# Side-chain choices in a minibinder against a Brocadiales response regulator

The target is a response regulator from Candidatus Brocadiales, a protein made of a CheY-like receiver domain and a winged-helix DNA-binding domain. The sequence used here appears to cover the receiver domain. The site spans two helical stretches, the strand between them and the adjoining loops.

Target sequence: MNTILVVDDNTNICYMMKHYLEEMKYDVITSHSGMDALEKVKNLKPDVMLLDIVMTGMGGLEVLRRVRLFDKDIGIIMISGLLDNTFSKTAFENGADEYITKPFDLDHLHECILVDLIMRSKQ

The starting binder, 69 residues long, meets this site with two helices: SEKELDKILEKWQKTADKHRKEAVKKFRKVMAGKGEPDAGEEFNKVKNDLKSKHDKLRDKTVKKFRKVS

Co-folded model of the target and the binder:
């Protein structure tokens, strides 16, 4: 069973993605802040994190940087608004696997998750 | 500039999408052959090819980003 962590300070987005991914038979954890996301990655060891870049407090690029200090195996898919495309350089340099711009197709998101899970599977 | 960064990202997205769609087709084919003695080997071949393409694309993209700064 694969576990997906959804990180977005917009609770409606988190619940929409949680509902969709649970229908796809994933276990889904949600987080609405960067600090909570870090604790959940450390304690729950999700397989893939969907990480919004712009959040109040600790932003997604800082979450990415900190997670990669202690977890090289987790898949990280960055999610960005149109205004944030200029941050893609930092995301890729810090080890993000994918960079998806809003608005996004849910089928596209699922393909990104599946591929990331496959690339990082231990068999 | 921001426009240059956007172009690099857009090209990455197009190429990554092509690789992803190819990999999904191959994985679906492997899954349709479940129970075959070599299904695990076929899965690993698709996984390794995907990982190689992903790593090469990322390295190329990071190099392009560095030239813009």
């Amino acid at each position: 069973m694969n576990t997906i962590l959804v990180v977005d300070d917009n609770t409606n987005i988190c619940y929409m993605m949680k509902h969709y991914l649970e229908e796809m038979k994933y276990d889904v954890i949600t987080s609405h802040s960067g600090m909570d996301a870090l604790e959940k990655v450390k304690n729950l060891k999700p397989d893939v994190m969907l990480l919004d870049i712009v959040m109040t407090g600790m932003g997604g690029l800082e979450v990415l940087r900190r997670v990669r200090l202690f977890d090289k195996d987790i898949g990280i898919i960055m999610i960005s608004g149109l205004l944030d495309n200029t941050f893609s350089k930092t995301a890729f340099e810090n080890g993000a696997d994918e960079y998806i711009t809003k608005p996004f197709d849910l089928d596209h998101l699922h393909e990104c998750i599946l591929v990331d899970l496959i690339m990082r599977s231990k068999q | 500039s921001e426009k240059e960064l956007d172009k690099i990202l857009e090209k990455w997205q197009k190429t990554a999408d092509k690789h992803r769609k190819e990999a999904v087709k191959k994985f679906r084919k492997v899954m349709a052959g479940k129970g075959e003695p070599d299904a695990g080997e076929e899965f690993n071949k698709v996984k390794n090819d995907l990982k190689s393409k992903h790593d090469k694309l990322r390295d190329k993209t990071v190099k392009k980003f560095r030239k813009v700064s």

All structures and effects described here come from prediction, and no binding has been measured. Each variant is built on the best design so far, called the reference, and compared with it. The starting design is the first reference.

## The central strand and the target's C-terminal end

Q13I replaces a glutamine on binder helix 1 that hydrogen-bonds to the backbone of target Tyr99. The replacement is predicted to impair binding. The variant cannot be placed reliably on the target, so its contacts are unknown, but isoleucine has no polar side-chain group, and losing that hydrogen bond is a likely cost.

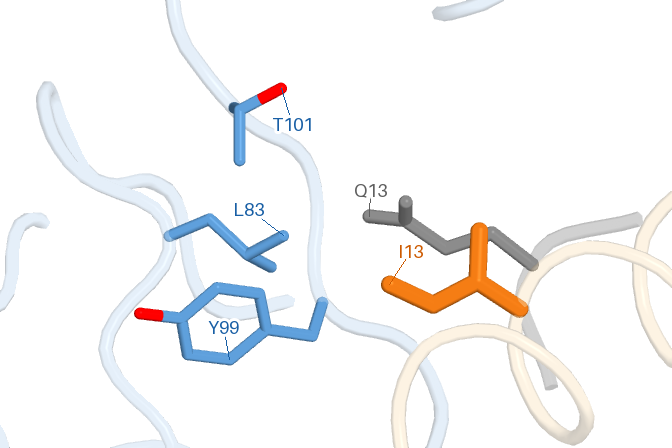
Q13I near target Leu83, Tyr99 and Thr101, with the old side chain in gray, the new one in orange and target residues in blue. In every panel, a dashed line is a polar contact in that particular model; a bond that most other predictions lack is treated as absent in the text.

R20H and H54N come together. On helix 1, Arg20 forms a salt bridge with target Glu98 and lies against Glu111, Cys112 and Val115. On helix 2, His54 hydrogen-bonds to the backbone of target Asp97 and touches Met119. The pair scores below the reference, with no dependable bound arrangement. Histidine is shorter than arginine and mostly neutral, so the salt bridge may be lost, although the two replacements cannot be judged separately.

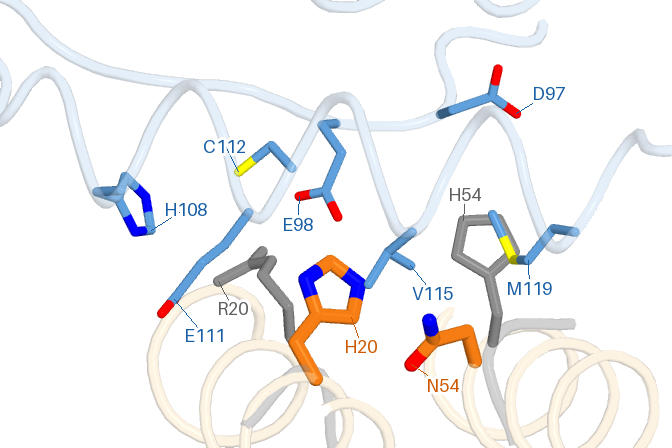
R20H and H54N laid onto the reference pose, with target residues including Asp97, Glu98, Val115 and Met119.

N44D puts a negative charge on helix 2, where Asn44 only grazes target Gln123. It is predicted to be harmless but brings no gain, so it is not kept. Asp44 makes the same glancing contact, and despite a few shifts elsewhere, the position seems too peripheral to matter much.

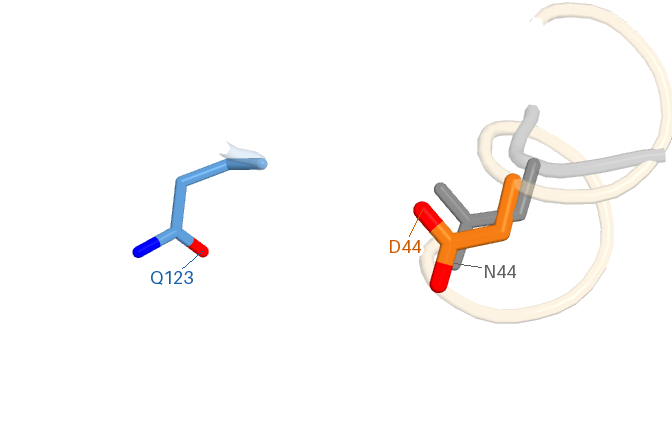
N44D beside target Gln123.

K51V exchanges a helix 2 lysine, in faint contact with target Met119, for a small branched residue. The variant scores about level with the reference, which stays. Val51 rests against Met119, while binder Leu9 loses touch with target Phe92. A closer hydrophobic contact here apparently adds little overall.

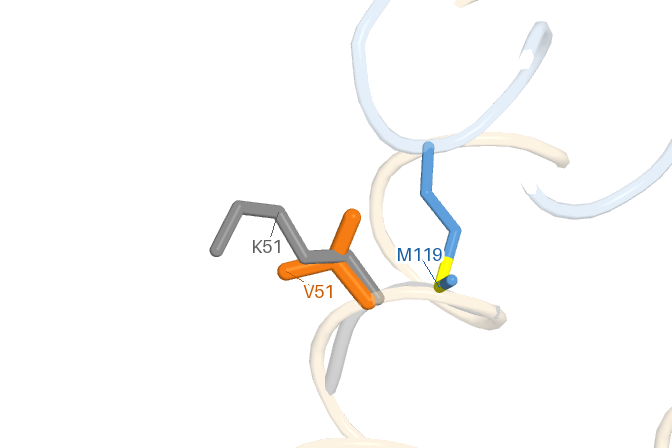
K51V next to target Met119.

## The nonpolar surfaces around Phe92 and Ile118

L9K changes a helix 1 leucine that nestles among target Asn85, Ser88, Phe92 and Tyr99. This is computed to be unfavorable, and the binder's placement becomes uncertain. A charged amine is probably costly to bury in a partly aromatic hollow where none of those neighbors can neutralize it.

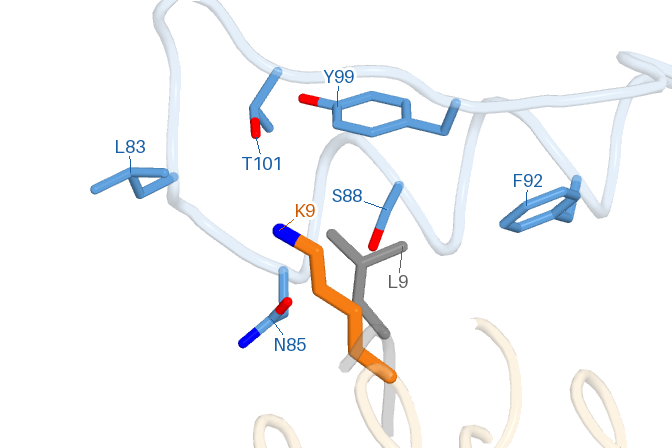
L9K among target residues including Asn85, Ser88, Phe92 and Tyr99.

F27W and K47S both alter neighbors of target Ile118. Phe27, on helix 1, leans on it, while Lys47, on helix 2, runs along Ile118 and Met119 and hydrogen-bonds to the backbone of target Ser121. Together they are predicted to be harmful, and no trustworthy complex emerges. Serine may be too short to do the lysine's work, tryptophan may fit poorly, or both.

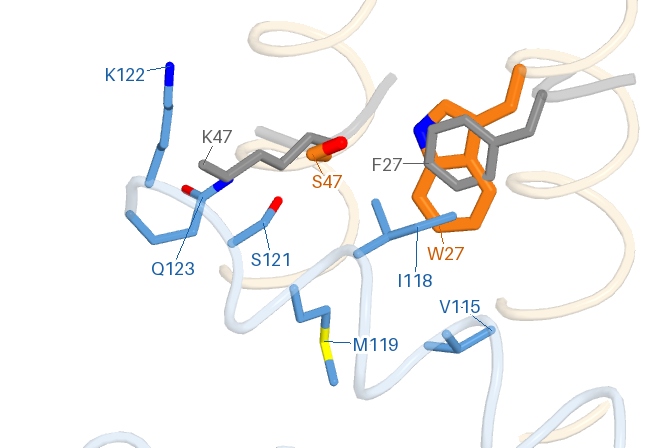
F27W and K47S with target residues including Ile118, Met119 and Ser121.

W12L removes the helix 1 tryptophan that covers target Phe92 and Glu98. The variant scores below the reference and has no well-defined position on the target. Leucine is still hydrophobic, which suggests that the broad, flat indole supplies something a smaller aliphatic group cannot.

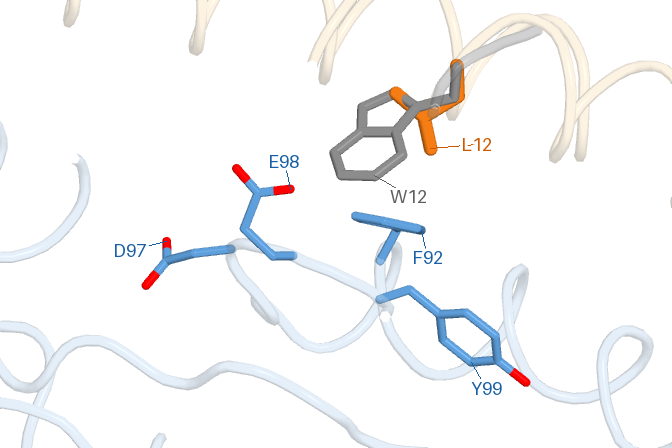
W12L facing target Phe92, Asp97, Glu98 and Tyr99.

## Along the target's C-terminal helix

D17K reverses the charge of a helix 1 aspartate that sits close to target Glu111, another acid. The computed effect is neutral, and the reference keeps Asp17. Lys17 finds no lasting partner, while binder Arg20 trades its contact with Glu111 for a hydrogen bond to target His108. The original repulsion may be mild, perhaps because water screens it.

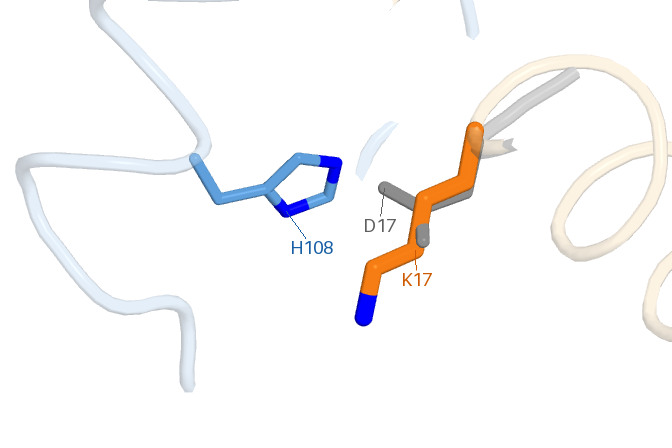
D17K shown with target His108.

K51L and H54L place two leucines on helix 2, where Lys51 brushes target Met119 and His54 touches both Met119 and the Asp97 backbone. The pair is predicted to leave binding about unchanged and is not carried forward. Leu51 settles on Met119, and Leu54 has no persistent contact. Elsewhere, binder Trp12 and Arg58 gain hydrogen bonds to target Glu98 and the Ala96 backbone, respectively. His54 thus looks dispensable in this setting, which hints that R20H is the costlier half of the R20H and H54N pair.

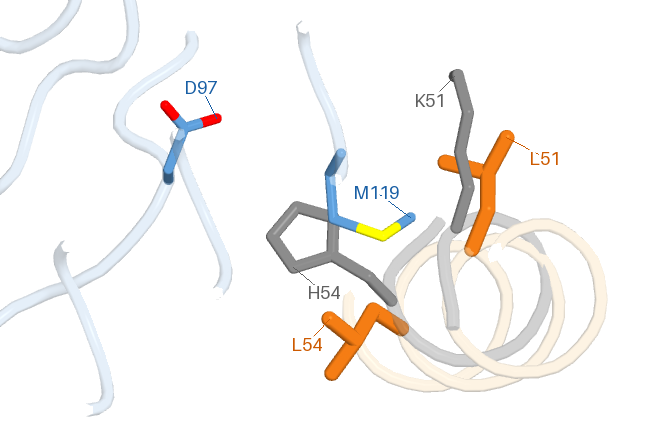
K51L and H54L near target Asp97 and Met119.

K47N, made alone, shortens the binder lysine that stretches across target Ile118 and Met119 to the Ser121 backbone. It is computed to be unfavorable, leaving the binding geometry unresolved. Asparagine can donate hydrogen bonds but probably lacks the reach and the nonpolar stem. The same reasoning could apply to the earlier serine.

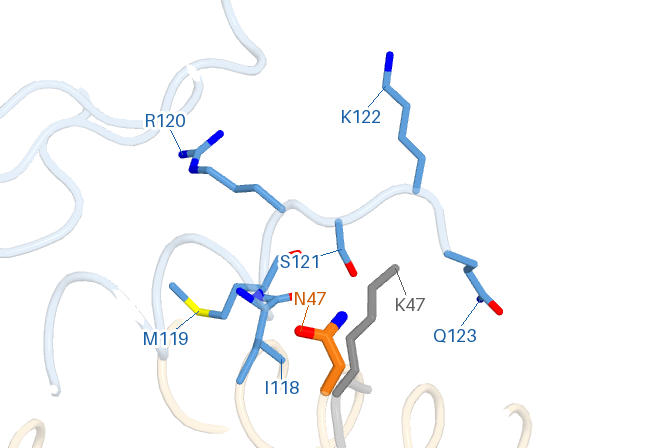
K47N laid onto the reference pose, beside target Ile118 through Gln123.

F27Y adds a hydroxyl to the binder ring that leans on target Ile118. This is predicted to improve binding by a large margin, and the variant becomes the reference. Tyr27 touches target Leu114 as well as Ile118, while binder Leu9 loses its contact with target Phe92. Wider coverage of the nonpolar helix face is a plausible reason, but the hydroxyl shows no hydrogen bond to the target, and the contacts do not fully explain so large a gain.

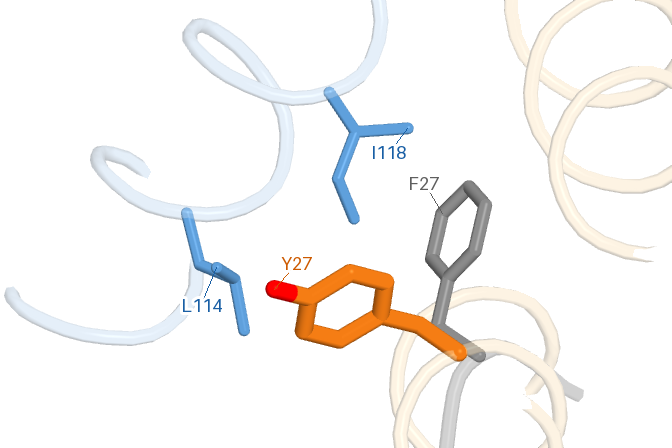
F27Y against target Leu114 and Ile118.

L50Y replaces a helix 2 leucine seated on target Val115, Ile118 and Met119. The variant scores above the reference and takes its place, now carrying both tyrosines. Tyr50 gives up Ile118, keeps Val115 and Met119, and hydrogen-bonds to target Glu98. Binder Lys51 also closes onto Met119. Tyrosine seems to suit this boundary because its ring can cover the nonpolar helix while its hydroxyl reaches the acid on the strand.

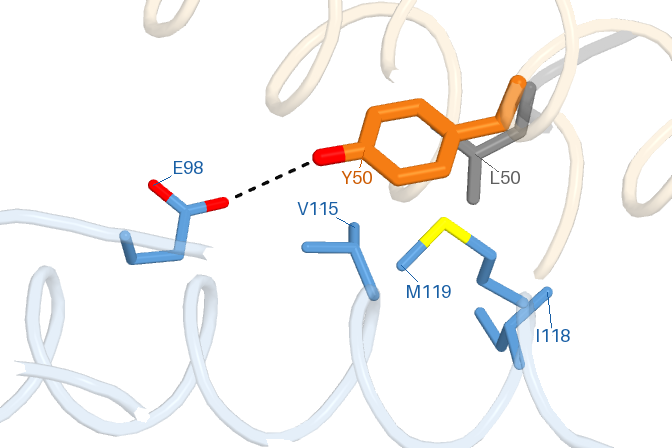
L50Y with target Glu98, Val115, Ile118 and Met119.

## Around the target helix from Asn85 to Glu93

D6Y and A23Q enlarge two helix 1 residues at the fringe of the interface. Asp6 skims target Leu83 and Asn85, and Ala23 just reaches target Val115. The combination is computed to be strongly unfavorable. Tyr6 lies on Leu83 and makes a backbone hydrogen bond to Asn85, and Gln23 meets Val115. However, binder Val24 and Tyr27 both lose target Leu114, and binder Phe43 loses target Ser121. Added bulk at either position may lever the binder away from the C-terminal helix.

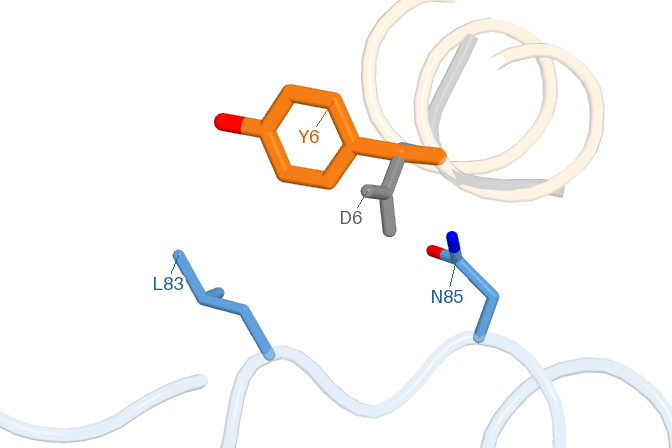
D6Y beside target Leu83 and Asn85.

R58Y and F65I both lie on helix 2. Arg58 lightly touches target Phe92 and Ala96, whereas Phe65 sits on Ser88, Lys89 and Phe92, with a backbone hydrogen bond to Lys89. This variant scores far below the reference. Tyr58 and Ile65 both contact Phe92, and Ile65 still touches Lys89, but its Ser88 contact and the hydrogen bond are gone. Despite some new contacts elsewhere, binder Leu9 loses target Ser88 and Tyr99, and binder Trp12 loses target Glu98. The pair may reseat helix 1 less snugly on the strand, though neither replacement can be singled out.

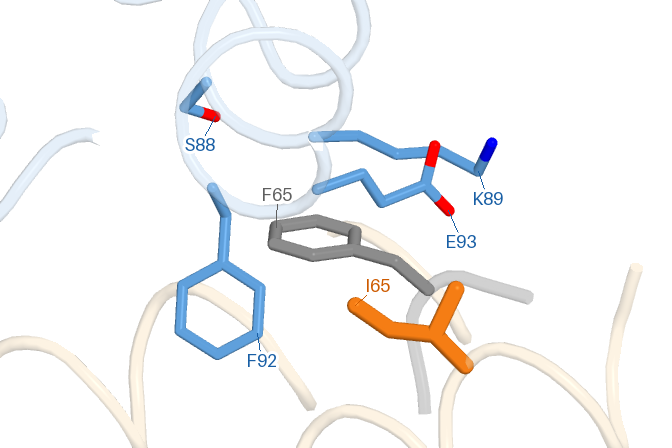
F65I facing target Ser88, Lys89, Phe92 and Glu93.

L5I and E42K change one residue on each binder helix. In the current reference, Leu5 touches target Asn85, and Glu42 has no regular partner on the target. The pair is predicted to be helpful, and both replacements enter the reference. Ile5 contacts target Thr86 and Lys89, binder Leu9 picks up Asn85, and Lys42 remains unengaged. Isoleucine's branching may fit this helix better, or the charge reversal may complement an acidic target from a distance, but neither replacement is tested alone.

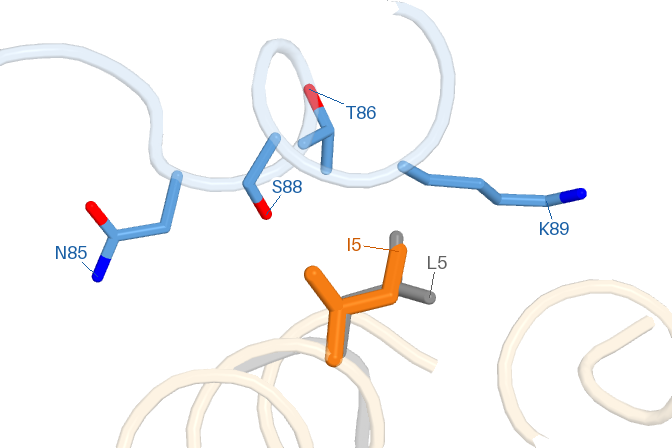
L5I near target Asn85, Thr86, Ser88 and Lys89.

D6L replaces the binder aspartate that now hydrogen-bonds to target Asn85. The variant scores much like the reference, so Asp6 stays. Leu6 lies against target Asn85 and Thr86, while binder Arg58 reaches target Gly95 and hydrogen-bonds to the Ala96 backbone. These gains may roughly repay the lost hydrogen bond.

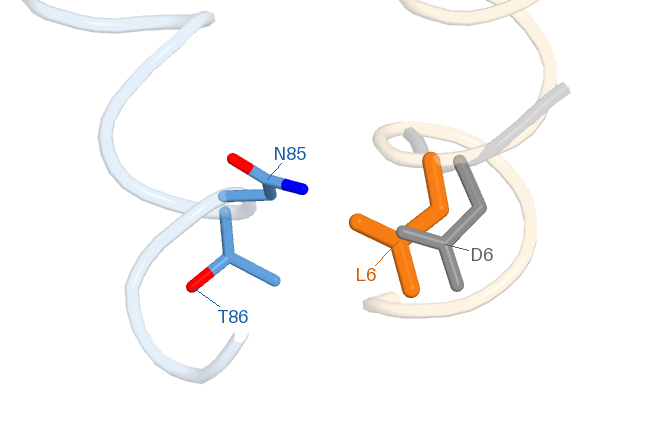
D6L next to target Asn85 and Thr86.

## The interface as a whole

The best design overall carries L5I, F27Y, E42K and L50Y. It scores far above the starting design, and its interface is predicted with confidence.

Final sequence: SEKEIDKILEKWQKTADKHRKEAVKKYRKVMAGKGEPDAGEKFNKVKNDYKSKHDKLRDKTVKKFRKVS

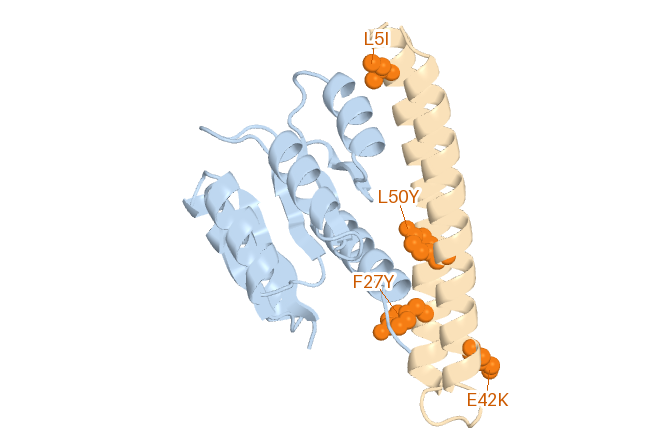
The final complex, with the target in pale blue, the binder in pale orange and the side chains changed by L5I, F27Y, E42K and L50Y as orange spheres.

Along the target's C-terminal helix, the predictions favor tyrosines at binder positions 27 and 50. The first covers target Leu114 and Ile118, and the second links Val115 and Met119 to Glu98. They also favor keeping long basic side chains that combine a nonpolar stem with a polar tip: Lys47 for the target's Ser121 backbone and, on less direct evidence, Arg20 for Glu98.

Around target Phe92 and the strand, the preferred binder residues are a hydrophobic Leu9, a broad aromatic Trp12 and a hydrogen-bonding Gln13. Ile5, Lys42 and Phe65 belong to the favored design too, although each is examined only in a pair.

The predictions argue against a charge at position 9, a smaller side chain at 12 or 47, and a nonpolar one at 13. They argue most strongly against D6Y with A23Q and R58Y with F65I, where new local contacts come with losses at the heart of the interface. The replacements tried at 17, 44 and 51 make little difference, so an added contact or a removed repulsion does not by itself mean better predicted binding.